# A nanobody against a bacterial 3'-5' exoribonuclease

A helix glutamate, lying next to a phenylalanine and a turn away from a leucine, was the landmark of this site on a 3'-5' exoribonuclease from a candidate-phyla bacterium. A single-domain antibody (nanobody) was edited against it by a script. The structures and the effects on binding all came from prediction, so they are plausible estimates rather than measurements.

Target, possibly one domain of the full protein: MTFKPFTDNIIFYDTEFSSLDPYKGEIISIGAVKMNGEEFYCELEFDGEYSDWVKENLLYTLTAPKVSRAEAQELLLEFVGPNKPYMLAYVNQFDTIYTHKLFGGREVDRSPFYWLPLDFASVLVGLGYNPEVFKADDYTKLAKELGVPIKTGHTHNALDDAKFLREIYLALITKR

Starting nanobody: EVQLVESGGGLVQAGGSLRLSCVASGIIFSRSSLAWYRQPPGNERDWVATINYVNISYADSVKGRFTVSRDNAKNTLYLQMNSLEPEDTATYYCWDYRNDIWGQGTLVTVSS

Residues are numbered sequentially along each chain, without an antibody scheme. The landmark, the target's Glu78, shared its helix with Glu71, Glu74, Leu75 and Phe79, and a neighbouring strand carried Glu38 and Glu39. The binder's three variable loops (CDR1 to CDR3) and part of its framework covered this acidic surface. Each round edited the best design so far, called the template, and was compared with it.

## Round 1: Y53R

Y53R, in CDR2, was predicted to strengthen binding greatly. The tyrosine had rested against the target's Glu71 and Leu75. Arginine stayed against Leu75 and added a salt bridge to Glu74. Its long hydrocarbon stem and positive tip probably suited a spot where a leucine sits among glutamates. This design became the template.

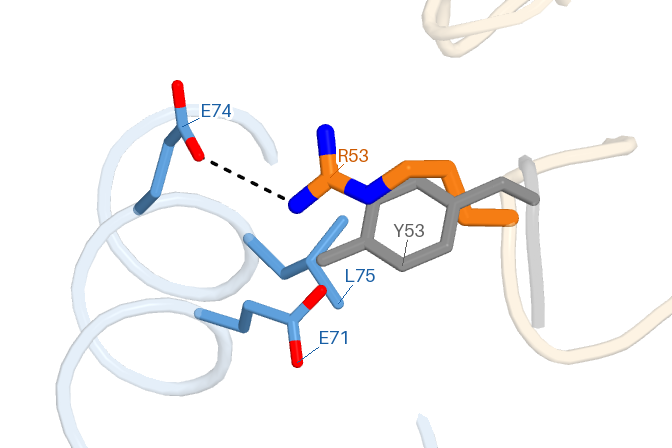
Y53R beside the target's Glu71, Glu74 and Leu75, with the old side chain gray, the new one orange and target residues blue. Dashes in these pictures mark polar contacts in a single prediction; some don't hold up in repeat predictions, and the text doesn't count them.

## Round 2: D100R

With D100R, in CDR3, the design scored above the template. The aspartate had found no lasting partner, whereas arginine hydrogen-bonded to the backbone of the target's Glu78 and lay against Pro82. These contacts, and the removal of a negative charge near an acidic surface, apparently outweighed the nearness of the target's positive Lys34. The edit was kept.

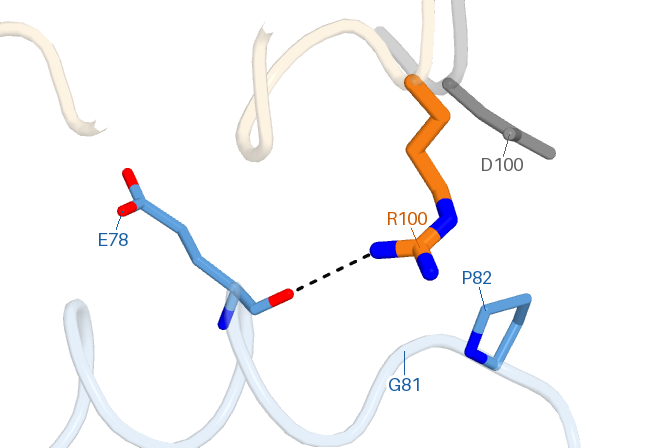
D100R with the target's Glu78, Gly81 and Pro82.

## Round 3: N55S

N55S, in CDR2, left predicted binding about the same. Asparagine had hydrogen-bonded to the backbone of the target's Tyr41, which the shorter serine only grazed. The binder's Val54 also lost contact with the target's Leu75. Neither interaction seemed to contribute much, and the template kept its asparagine.

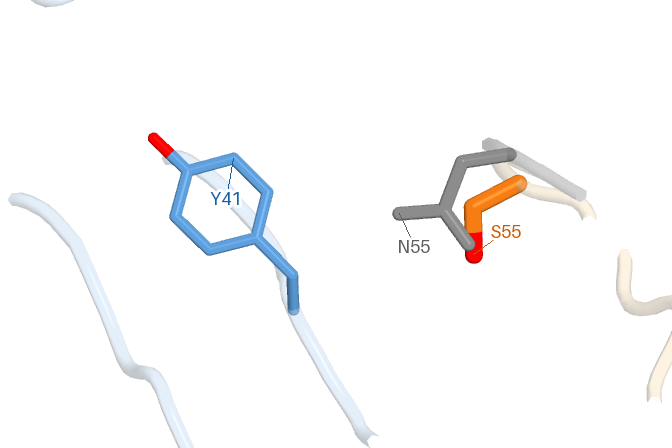
N55S next to the target's Tyr41.

## Round 4: R53H, S57G and Y97A

Together, R53H, S57G and Y97A scored far below the template. The variant could not be placed reliably on the target, so its contacts were unknown. It had given up the arginine that paired with Glu74, a CDR2 serine that brushed Glu39, and a CDR3 tyrosine that hydrogen-bonded to Glu38 while lying against Glu38, Glu78 and Phe79. Losing the arginine or the tyrosine was a plausible cause, but the effects could not be separated. None of the edits was kept.

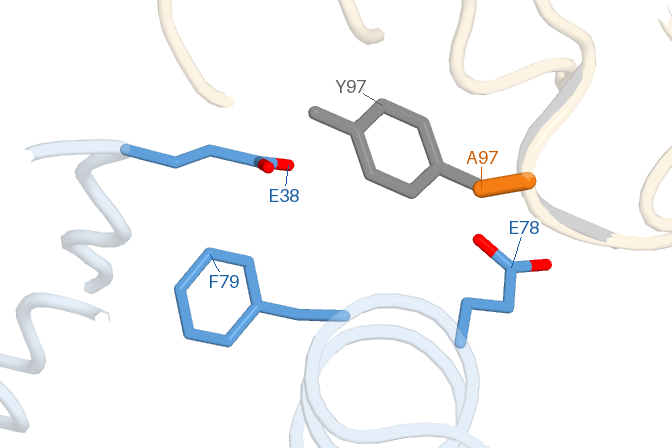
Y97A, laid onto the template's pose, with the target's Glu38, Glu78 and Phe79.

## Round 5: R100Y

R100Y was predicted to weaken binding. Tyrosine still met the target's Pro82 and removed the like-charge pairing with Lys34, but the hydrogen bond to the Glu78 backbone disappeared. The binder's Tyr97 also came away from the target's Phe79. Covering the proline was apparently less useful without a positive group reaching the backbone, so arginine stayed.

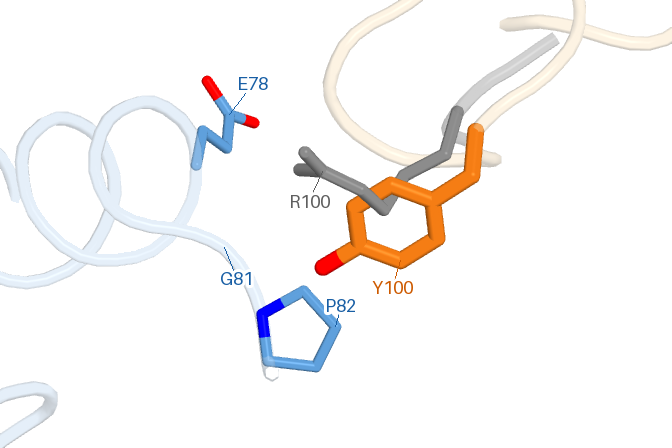
R100Y with the target's Glu78, Gly81 and Pro82.

## Round 6: Y97E

The Y97E variant scored far below the template. Glutamate formed a salt bridge with the target's Lys34 and still touched Glu78, but it lost the tyrosine's hydrogen bond to Glu38 and its contact with Phe79. It also put a negative charge beside Glu38. The new ion pair probably could not repay that repulsion and the missing ring, and the edit was dropped.

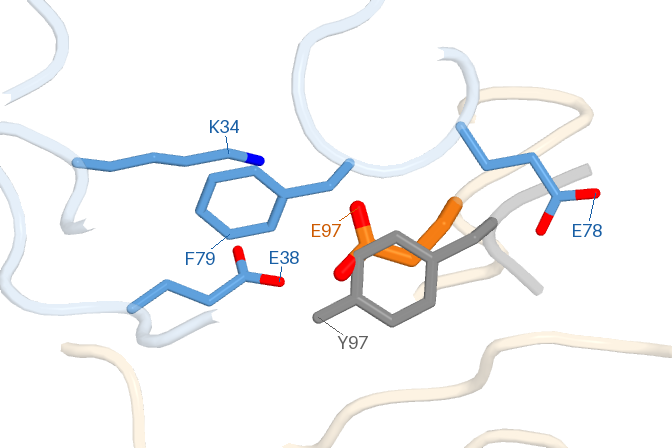
Y97E among the target's Lys34, Glu38, Glu78 and Phe79.

## Round 7: R53L, V54W and R100L

A large weakening of binding was predicted for R53L, V54W and R100L combined. No trustworthy arrangement of the complex emerged. The leucines could replace neither Arg53's salt bridge to the target's Glu74 nor Arg100's hydrogen bond to its backbone. Tryptophan also added bulk where valine had fitted against the target's Val67 and Leu75. Any of these changes might have been responsible, and the template was unchanged.

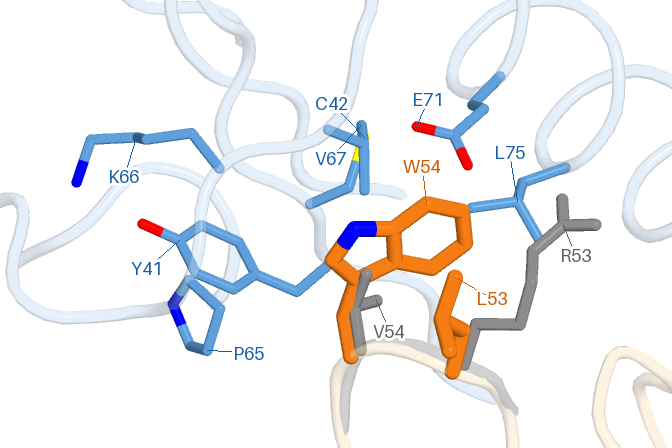
V54W and R53L, laid onto the template's pose, with target residues including Pro65, Val67, Glu71 and Leu75.

## Round 8: S33Q, S57G and Y58L

S33Q, S57G and Y58L together were predicted to strengthen binding. In CDR1, serine had hydrogen-bonded to the target's Glu78. The longer glutamine kept that bond, lay against Leu75 and hydrogen-bonded to its backbone. In CDR2, Ser57 and Tyr58 had only skimmed the target's Glu39. Leucine did the same, and glycine made no persistent contact.

Nearby, the binder's Val54 traded the target's Leu75 for Pro65, and Arg53 lost its salt bridge to Glu74. Glutamine's added contacts offered a possible explanation for the gain, though no variant isolated that edit. All three passed into the new template.

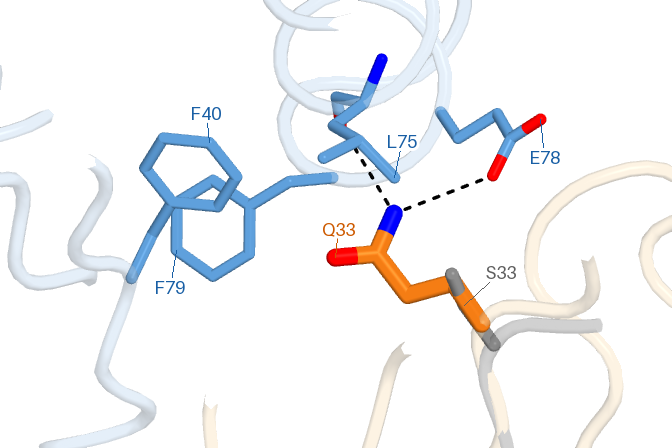
S33Q with the target's Phe40, Leu75, Glu78 and Phe79.

## Round 9: N52T

N52T, in CDR2, scored level with the template. Asparagine and threonine both sat against the target's Leu75, suggesting that either small polar side chain could fill the space. Asparagine was retained.

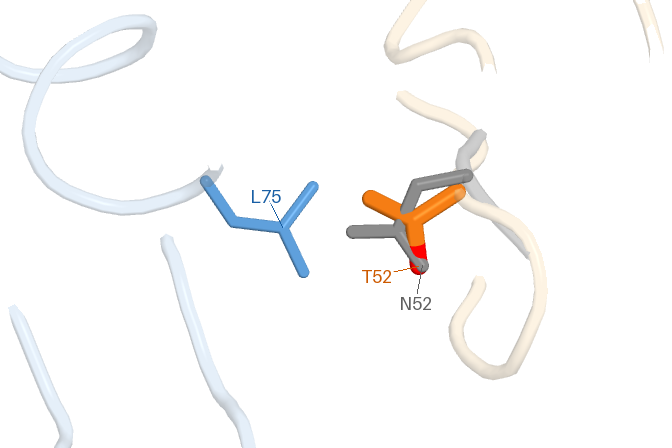
N52T beside the target's Leu75.

## Round 10: N55Y, Y97H and R100K

Combining N55Y, Y97H and R100K made little difference to predicted binding. The binder's Asn55 by now only brushed the target's Tyr41, whereas tyrosine lay against Glu39, Tyr41 and Leu159 and hydrogen-bonded to Glu39. Histidine preserved Tyr97's hydrogen bond to Glu38 and its contacts with Glu78 and Phe79. Lysine kept Arg100's bond to the Glu78 backbone but left Pro82.

The binder's Tyr37 and Thr50 also gained hydrogen bonds, to the target's Asn36 and Glu38 respectively. Gains and losses may have cancelled, or each edit may have mattered little. The template stayed as it was.

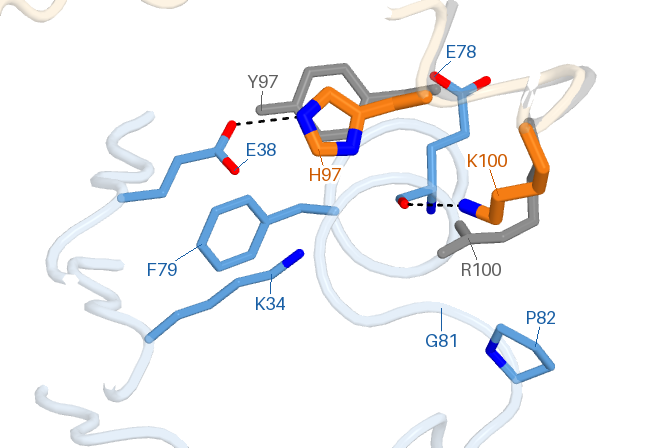
Y97H and R100K with target residues including Glu38, Glu78, Phe79 and Pro82.

## Round 11: Q33K

Q33K was predicted to weaken binding sharply. Glutamine had bonded to both the target's Glu78 and the Leu75 backbone, but with lysine no dependable binding position was found, leaving no contacts to explain the result. A positive charge might have seemed a natural match for Glu78. Perhaps the space beside Leu75 was too enclosed for a long, charged side chain. Glutamine remained.

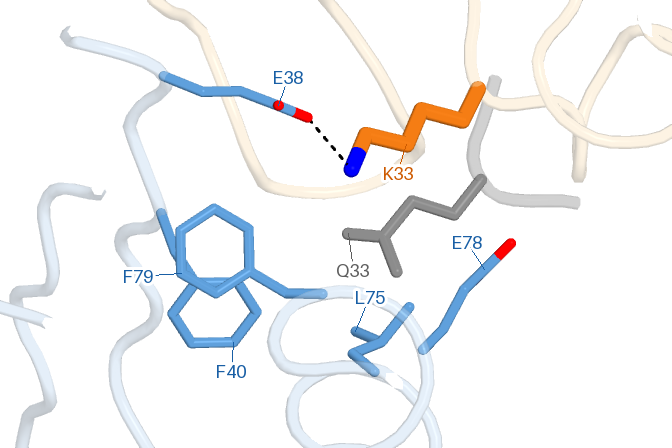
Q33K with target residues including Leu75, Glu78 and Phe79.

## Round 12: Y97W

Y97W put the design far below the template. Tryptophan still lay against the target's Glu38, Glu78 and Phe79 but lacked the tyrosine's hydrogen bond to Glu38. The binder's Tyr37 gained contact with Glu38, while its Trp47 left Gly37 and its Arg100 came near Lys34. Since histidine had kept the hydrogen bond in a tolerated variant, the position seemed to need a modest ring with a well-placed donor. The edit was discarded.

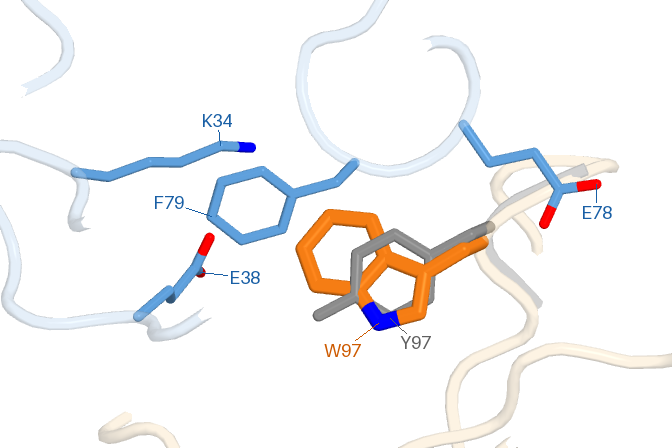
Y97W among the target's Lys34, Glu38, Glu78 and Phe79.

## Round 13: N52L

For N52L, the prediction was much weaker binding. Leucine met the target's Phe40 instead of Leu75, and the whole binder shifted. Its Val54 lost the target's Pro65, and its framework Asp60 moved away from Glu39 and lost a salt bridge to Lys163. Given that threonine had been tolerated, the bulkier, nonpolar leucine probably did not fit the original arrangement. The template kept Asn52.

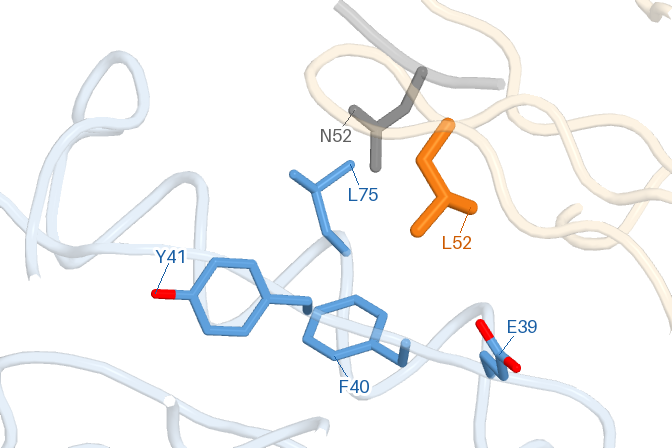
N52L with the target's Glu39, Phe40, Tyr41 and Leu75.

## Round 14: R53D

Reversing a charge with R53D scored far below the template. The arginine, having left Glu74 in round 8, now formed a salt bridge with the target's Glu71. Aspartate faced that glutamate with a like charge, presumably turning attraction into repulsion. Arginine was kept.

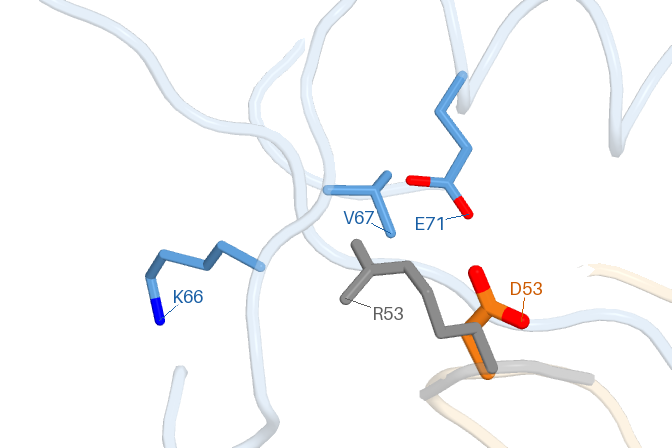
R53D near the target's Lys66, Val67 and Glu71.

## Round 15: N55D

N55D was predicted to weaken binding. Both side chains made only glancing contact with the target's Tyr41, so the contacts did not explain the loss. As neutral replacements had been tolerated, an extra negative charge near an acidic surface was a possible cause. The edit was not adopted.

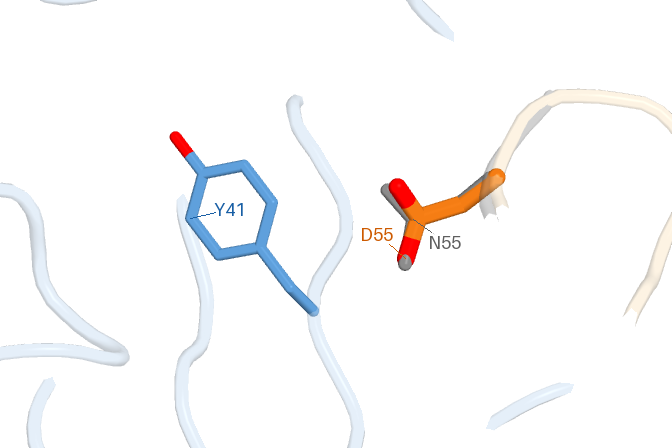
N55D next to the target's Tyr41.

## The resulting design

The best design was the template from round 8, carrying S33Q, Y53R, S57G, Y58L and D100R. It scored far above the starting nanobody, and its interface was predicted with confidence.

Final sequence: EVQLVESGGGLVQAGGSLRLSCVASGIIFSRSQLAWYRQPPGNERDWVATINRVNIGLADSVKGRFTVSRDNAKNTLYLQMNSLEPEDTATYYCWDYRNRIWGQGTLVTVSS

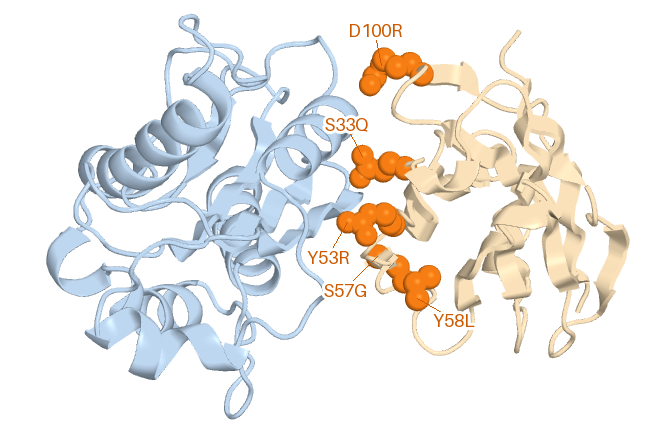
The whole final complex, with the target pale blue, the binder pale orange and the side chains that differ from the start as orange spheres.

## What the target wants from a binder

The predictions favored positive side chains along the target's acidic helix. Arginine at binder position 53 paired with Glu71 or Glu74, and arginine at 100 reached the Glu78 backbone and Pro82. The unedited Arg31 and Arg98 also formed salt bridges along this helix, while the framework's Tyr37 and Trp47 met the strand around Glu38, though none of these was tested.

Elsewhere, fit appeared to matter as well as charge. Binder position 97 favored tyrosine, which bonded to the target's Glu38 and covered Glu78 and Phe79, with histidine tolerated alongside other edits. Beside the target's Leu75, the favored residues were neutral and polar: glutamine or serine at 33, and asparagine or threonine at 52. Position 55 accepted varied neutral side chains.

The predictions argued against acidic residues at binder positions 53, 55, 97 and 100, and against lysine at 33, leucine at 52, tryptophan at 97 and tyrosine at 100.